Engineer: The target is the Smr domain of endonuclease MutS2 from Streptococcus gordonii.

Target sequence: LDLRGKRYEEAMKELDEFIDQALLNNMAQVDIIHGIGTGVIREGVNKYLRRNKHVKSFGYAPQNAGGSGATIVIFK

Starting minibinder: QRPEDVEPEINYKEFVADAKRSMKENPEMYEDFTVEMVAGSFLYNFLYNKGVYIFDEEEFDSFLEKVRAGQ

Predicted complex (target, then binder):
């Protein structure tokens, strides 16, 4: 999922919809590209993932795959 | 694409006004952010949609400070 170029409110709506679809499709892992900016979208994504009971873990991508501009999500 | 190519098109005061409006309309959603953080986020999105991609946080922070000083 690529959230770059979107404002925070739209990005969070798209994130929620994307995660719902990923869970319905039994995906084990997804990538969220949010960019760096001032950290607003990145922090919103982090907060959403911490509160989602279906998320096992998440963390930033390796430096060569987006670094702190992308988050890798592992589902339970 | 280079940030200086789109810098004349930037109206940072308008991004601040947009940020204030959004934060007033959805205060719960923005409770952890300052107006300056949200305005800067809107600037980043504007640059991205113009094809200007800044991947380095220090580079973006520097450009943001330049834009703020010029407004």
């Amino acid at each position: 999922l690529d959230l770059r170029g979107k404002r925070y409110e739209e990005a969070m709506k798209e994130l929620d919809e994307f995660i719902d679809q990923a869970l319905l499709n039994n995906m084990a892992q997804v990538d969220i590209i949010h960019g760096i900016g001032t950290g607003v979208i990145r922090e919103g994504v982090n907060k959403y993932l911490r509160r989602n009971k279906h998320v096992k873990s998440f963390g930033y991508a390796p430096q060569n795959a987006g670094g702190s501009g992308a988050t890798i999500v592992i589902f339970k | 694409q280079r940030p200086e190519d789109v810098e004349p098109e930037i109206n940072y005061k308008e991004f601040v006004a947009d940020a204030k409006r959004s934060m007033k309309e959805n205060p719960e959603m923005y409770e952890d952010f300052t107006v300056e953080m949200v305005a800067g986020s809107f600037l980043y999105n504007f640059l991205y949609n113009k094809g200007v991609y800044i991947f380095d946080e220090e580079e973006f922070d520097s450009f943001l400070e330049k834009v703020r000083a010029g407004q």

Analyst: All structures and outcomes here are computed predictions, and no binding has been measured.

Engineer: Does F33→L make this binder stickier to the target?

Analyst: No, it is predicted to be far less sticky. Binder F33 sits in a loop and rests against target Y8, V40 and E43. With leucine there, the complex has no reliable modelled arrangement, so new contacts cannot be read. The broad aromatic ring probably fills this patch in a way leucine cannot. The starting design remains the running best.

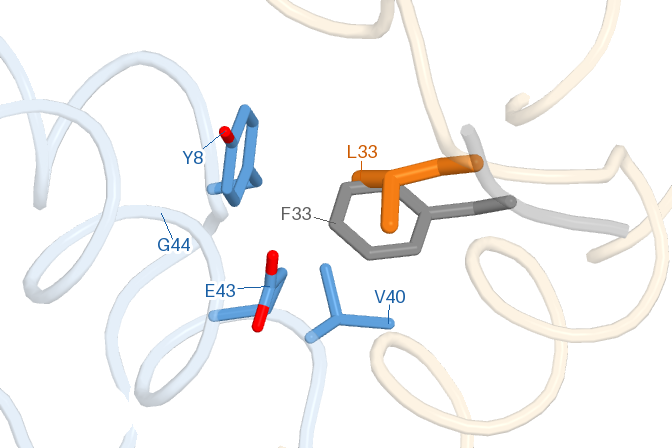
F33→L beside target Y8, V40 and E43, with the old side chain gray, the new one orange and target residues blue. These views use one predicted model apiece and draw its polar contacts as dashes; only those that persist from model to model count as bonds in the text.

Engineer: Predict the effect of K24→E with F55→Y on complex formation.

Analyst: It is predicted to be about unchanged, so neither swap is kept. Binder position 24, in helix 2, makes no lasting target contact with either charge. Loop residue F55 only grazes target R4 and I36, and tyrosine grazes just I36. Both positions seem peripheral, although some contacts shift elsewhere.

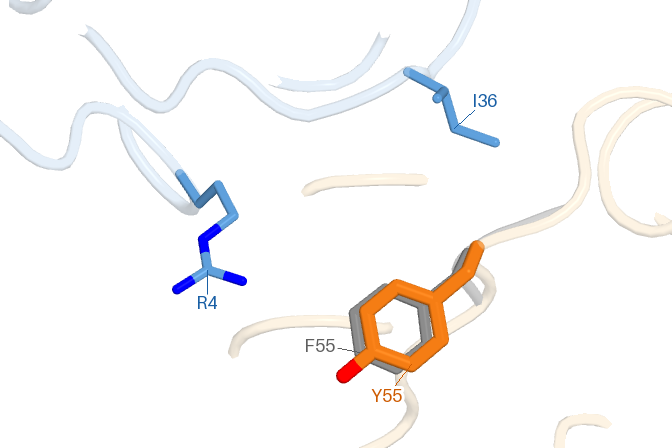
F55→Y with target R4 and I36.

Engineer: Is Y44→L a gain-of-affinity swap?

Analyst: No, it reduces predicted affinity and is dropped. Binder Y44, in helix 3, lies against target loop residues I36 and G37, whereas leucine hardly reaches G37. The salt bridge from binder E31 to target K47 and the hydrogen bond from binder Y48 to target R4 also disappear, so the cost may not be purely local.

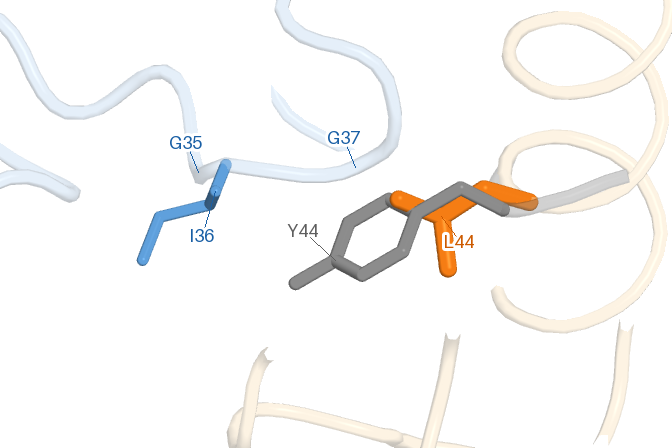
Y44→L next to target G35, I36 and G37.

Engineer: Would I54→V compromise the binder's hold?

Analyst: Yes, the modelled hold weakens, so isoleucine stays. Either side chain at this binder loop position only brushes target I36. Elsewhere, binder R21 comes close to the like-charged target R7, but new hydrogen bonds form too. The contacts offer no clear explanation.

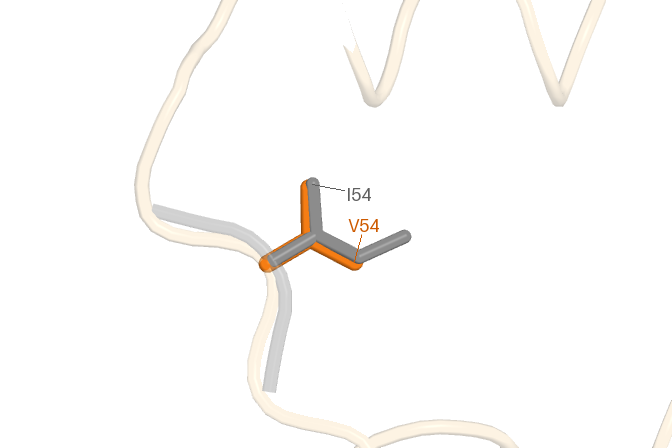
I54→V, with no target residue near enough to be drawn.

Engineer: Does a candidate with F42→D and F55→Y bind less or more avidly than the running best?

Analyst: Slightly more avidly in the prediction, and it becomes the running best. In binder helix 3, F42 lies against target R7, while aspartate forms a salt bridge with it, and the bridge from binder D18 is lost. Binder Y55 only grazes target I36. Binder S41 and N45 gain hydrogen bonds to target T38 and G5, respectively. The new charge pair may help, but neither swap is tested alone.

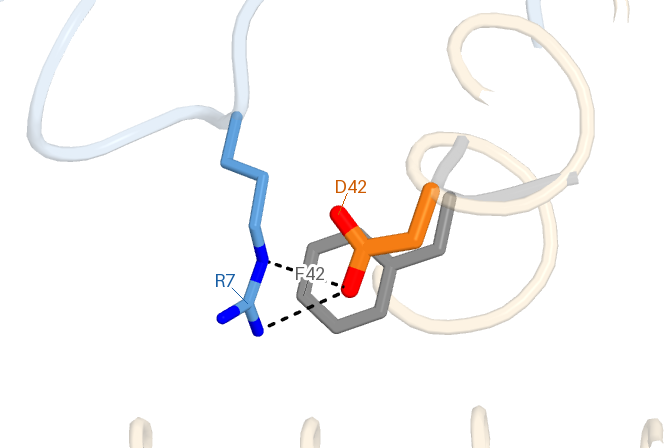
F42→D beside target R7.

Engineer: Verdict on D42→E?

Analyst: Predicted to be neutral, so D42 stays. The longer glutamate makes only faint contact with target R7, but binder D18 resumes its salt bridge to that arginine. One acid may be compensating for the other.

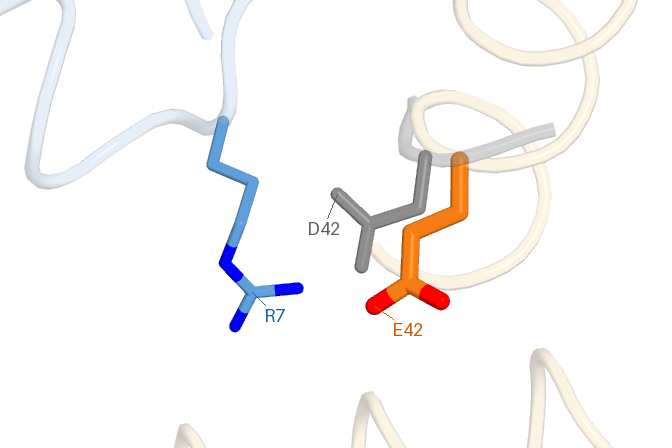
D42→E beside target R7.

Engineer: Does D42→Q make the binder stickier?

Analyst: No, it is predicted to be about equally sticky and is not kept. Uncharged glutamine scarcely contacts target R7, and binder D18 again supplies the salt bridge. A charge at binder position 42 thus appears dispensable, at least with another acid available.

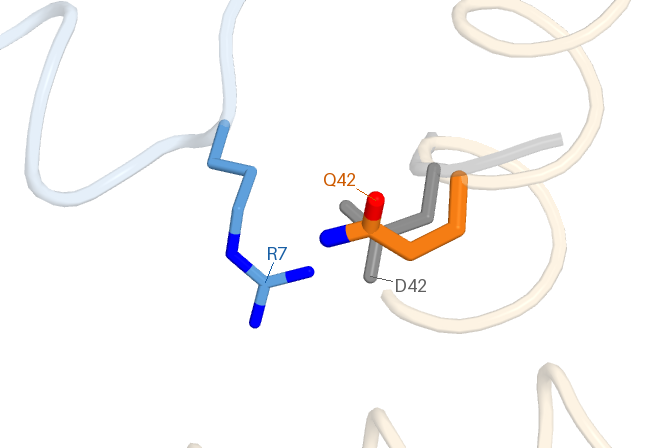
D42→Q beside target R7.

Engineer: Predict the effect of Y44→L on complex formation, now with D42 and Y55 in the binder.

Analyst: It is predicted to be about unaffected, and Y44 stays. This time leucine settles against target G37 and T38, where tyrosine covers I36 and G37. Binder F15 and D18 gain contacts with target R7, while hydrogen bonds to target E9 are lost. The same swap is harmful in the starting design, so its cost seems to depend on the surrounding residues.

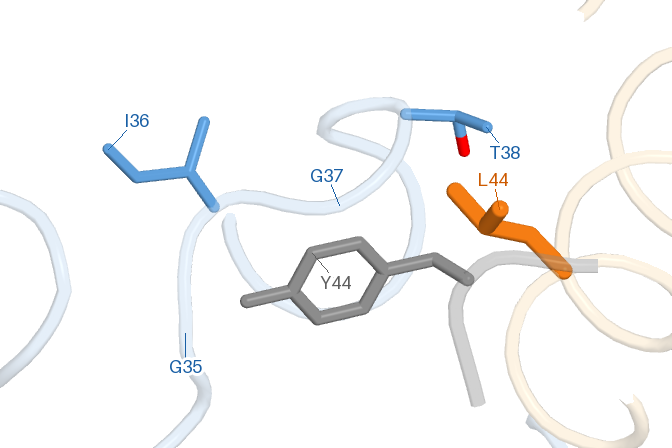
Y44→L with target G35, I36, G37 and T38.

Engineer: Do M29→E and S41→N together gain affinity?

Analyst: No, computed affinity falls, and both are discarded. Binder loop residue M29 touches target Y8, E9 and M12 and makes a backbone hydrogen bond to Y8. Glutamate retains only packing against Y8, and may be repelled by target E9. In binder helix 3, N41 keeps serine's contacts with target T38 and V40. That makes position 29 the likelier culprit, though the pair cannot be separated.

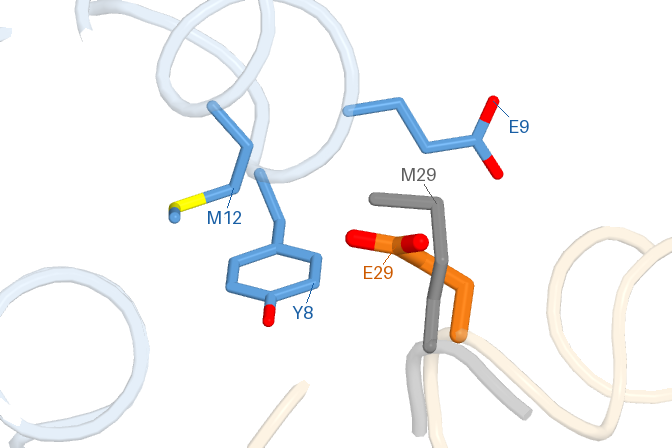
M29→E near target Y8, E9 and M12.

Engineer: Would Y44→E compromise the hold?

Analyst: Yes, the hold is expected to loosen, so the running best stands. Glutamate hydrogen-bonds to the backbone of target G37 and still lies against it, but gives up target I36. That bond probably cannot repay the lost packing and the cost of drawing a charge out of water.

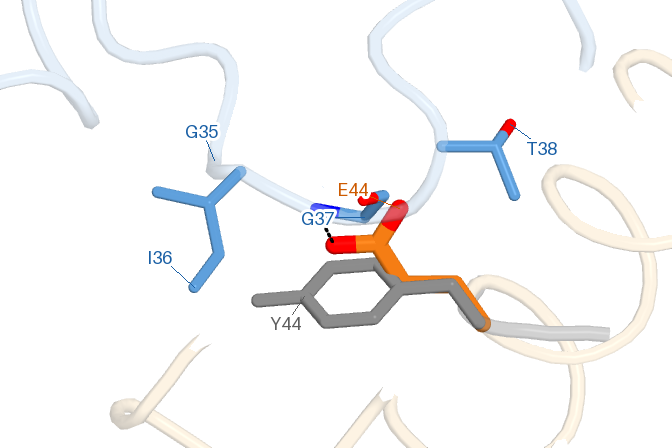
Y44→E alongside target G35 through T38.

Engineer: Does the S41→D candidate bind less or more avidly?

Analyst: More avidly, by prediction, and it is the new running best. Aspartate preserves serine's backbone hydrogen bond to target T38 and its contact with V40. It adds hydrogen bonds to the target backbone at T38, G39 and I41, and to the T38 side chain. Here a target loop runs into the start of a helix, where backbone NH groups typically lack partners. They probably form a cradle for the negative carboxylate.

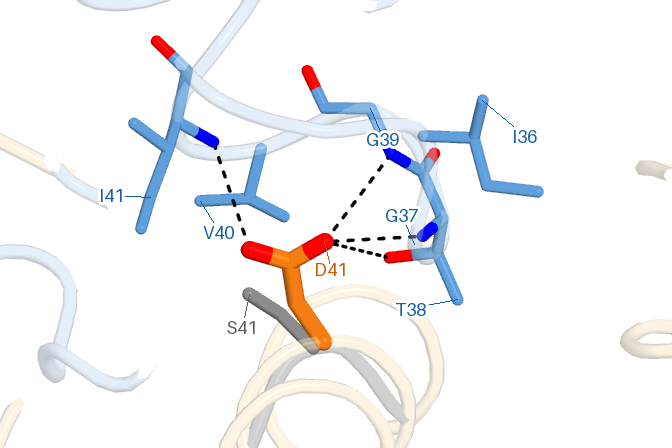
S41→D with target T38, G39, V40 and I41.

Engineer: Verdict on Y30→N?

Analyst: Detrimental in the prediction, so Y30 stays. This binder loop tyrosine leans on target Y8 and E9 and hydrogen-bonds to E9, while asparagine makes no stable contact. Neighbouring binder M29 also loses much of its grip, suggesting that the ring both reaches the target and supports its own loop.

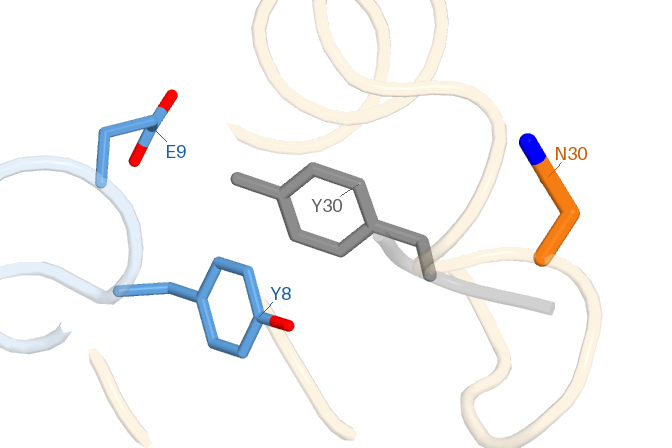
Y30→N near target Y8 and E9.

Engineer: Does N45→D make the binder stickier?

Analyst: No, it is modelled as less sticky and is dropped. Binder N45, in helix 3, hydrogen-bonds to the backbone of target G5 and K6, but aspartate merely rests against G5. Binder D41 also loses hydrogen bonds to target T38, G39 and I41. Aspartate lacks asparagine's donor group, and another negative charge one helical turn from D41 may unsettle that anchor.

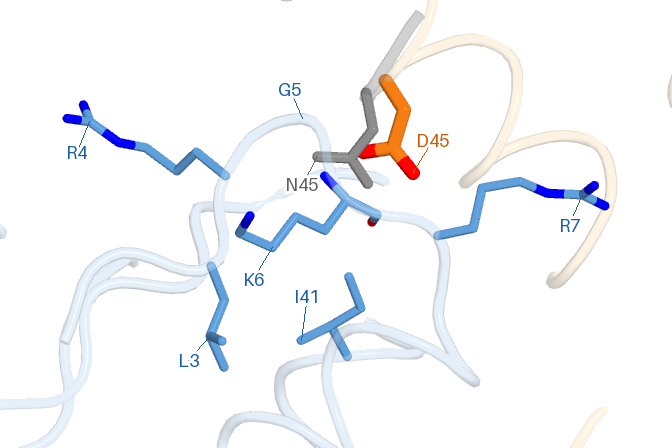
N45→D with target G5, K6 and I41.

Engineer: Predict the effect of D18→Q with D41→T on complex formation.

Analyst: It is predicted to be disfavoured, and neither swap carries forward. In binder helix 2, Q18 packs against target R7, which D18 only skims. Binder T41 hydrogen-bonds to target T38 and touches V40 and I41, but lacks aspartate's bonds to the target backbone. Losing that network is a plausible cause, although a contribution from Q18 cannot be excluded.

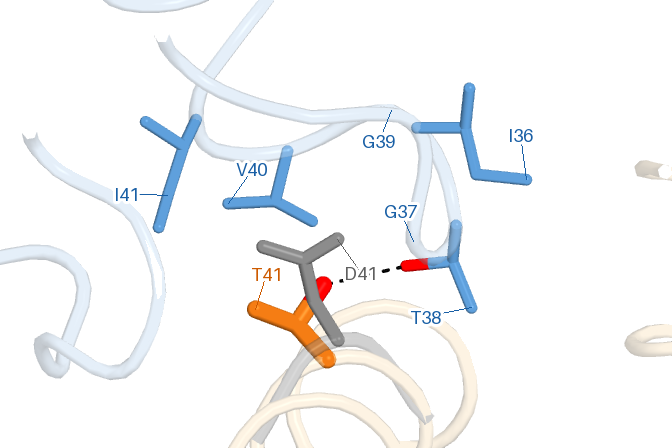
D41→T with target T38, G39, V40 and I41.

Engineer: Is N45→G a gain-of-affinity swap?

Analyst: Yes, predicted affinity improves, and this candidate becomes the running best. Glycine gives up the hydrogen bonds and packing with target G5 and K6, leaving only a light touch on G5, so the contacts do not explain the gain. Perhaps a side chain is crowded here, or costly to take out of water. Either would fit glycine doing better than both asparagine and aspartate.

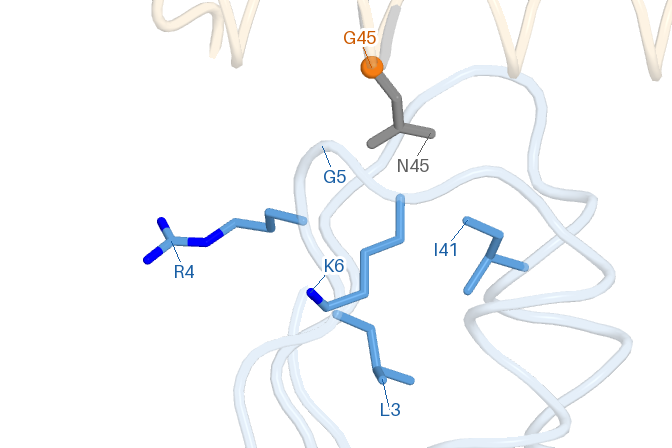
N45→G with target R4, G5 and K6.

Engineer: Would Y44→Q compromise the hold?

Analyst: Yes, the predicted hold is far weaker, so Y44 stays. The ring now spans target G35, I36 and G37, whereas glutamine contacts only G37 and hydrogen-bonds to its backbone. Salt bridges from binder E31 to target K47 and binder E57 to target R42 vanish too. As with glutamate, a polar bond seems a poor replacement for a broad surface.

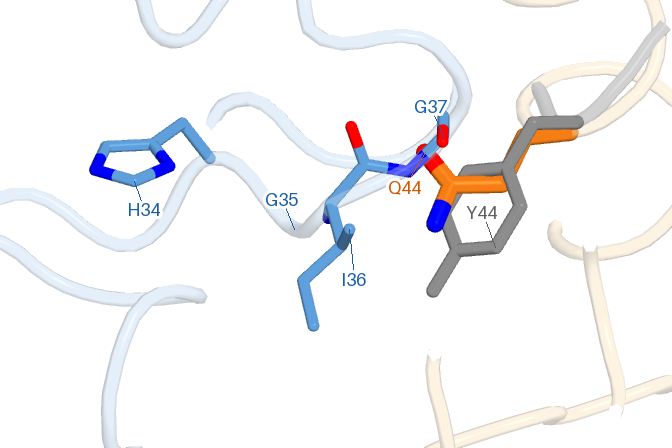
Y44→Q alongside target H34 through G37.

Engineer: Does the F60→L candidate bind less or more avidly?

Analyst: Far less avidly, as modelled, and it is rejected. Binder F60, in helix 4, sits against target G37. Leucine touches both I36 and G37, while elsewhere one salt bridge is lost and another gained. These changes do not account for so large a drop. A flat ring may simply fit better over the backbone that glycine leaves exposed.

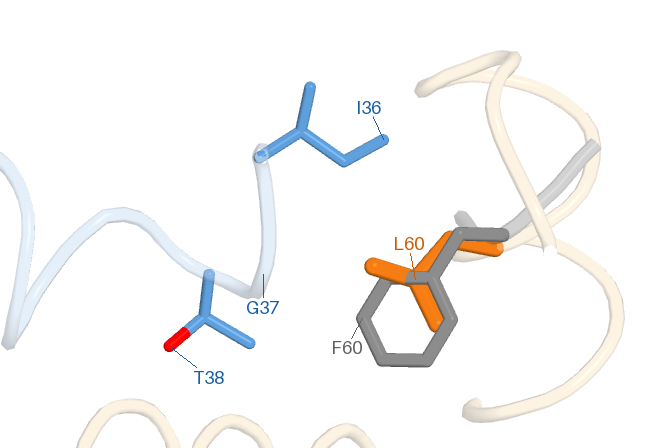
F60→L near target I36, G37 and T38.

Engineer: Which design is best overall?

Analyst: The one carrying S41→D, F42→D, N45→G and F55→Y. It is predicted to bind far better than the start, with a confidently modelled interface.

Final sequence: QRPEDVEPEINYKEFVADAKRSMKENPEMYEDFTVEMVAGDDLYGFLYNKGVYIYDEEEFDSFLEKVRAGQ

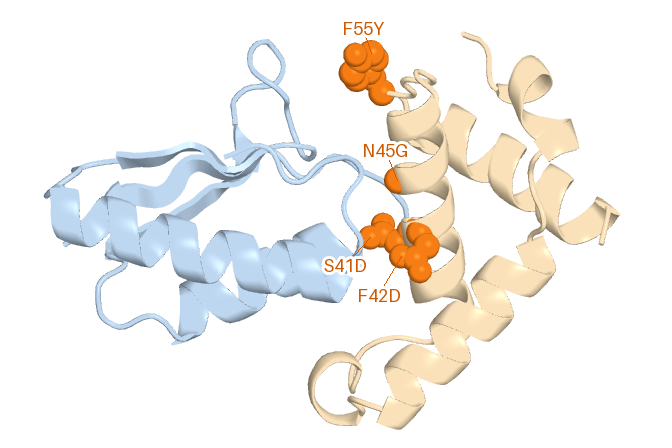
The final complex, with the target pale blue, the binder pale orange and side chains that differ from the start as orange spheres.

Engineer: What does this target want from a binder?

Analyst: The predictions favour aspartate at binder position 41, bonding to the target backbone at T38, G39 and I41, and glycine at 45, facing target G5. They favour binder Y44 and F60 over the target loop around G37, and binder Y30 and F33 around target Y8, probably helped by binder M29. Binder position 42 is more forgiving, with aspartate, glutamate and glutamine faring alike while an acid at 42 or 18 pairs with target R7.

They argue against aspartate at binder position 45, valine at 54, and glutamate or glutamine at 44, where even leucine is tolerated in only one background. Above all, they favour keeping the rings at 33, 44 and 60, where the largest predicted losses occur.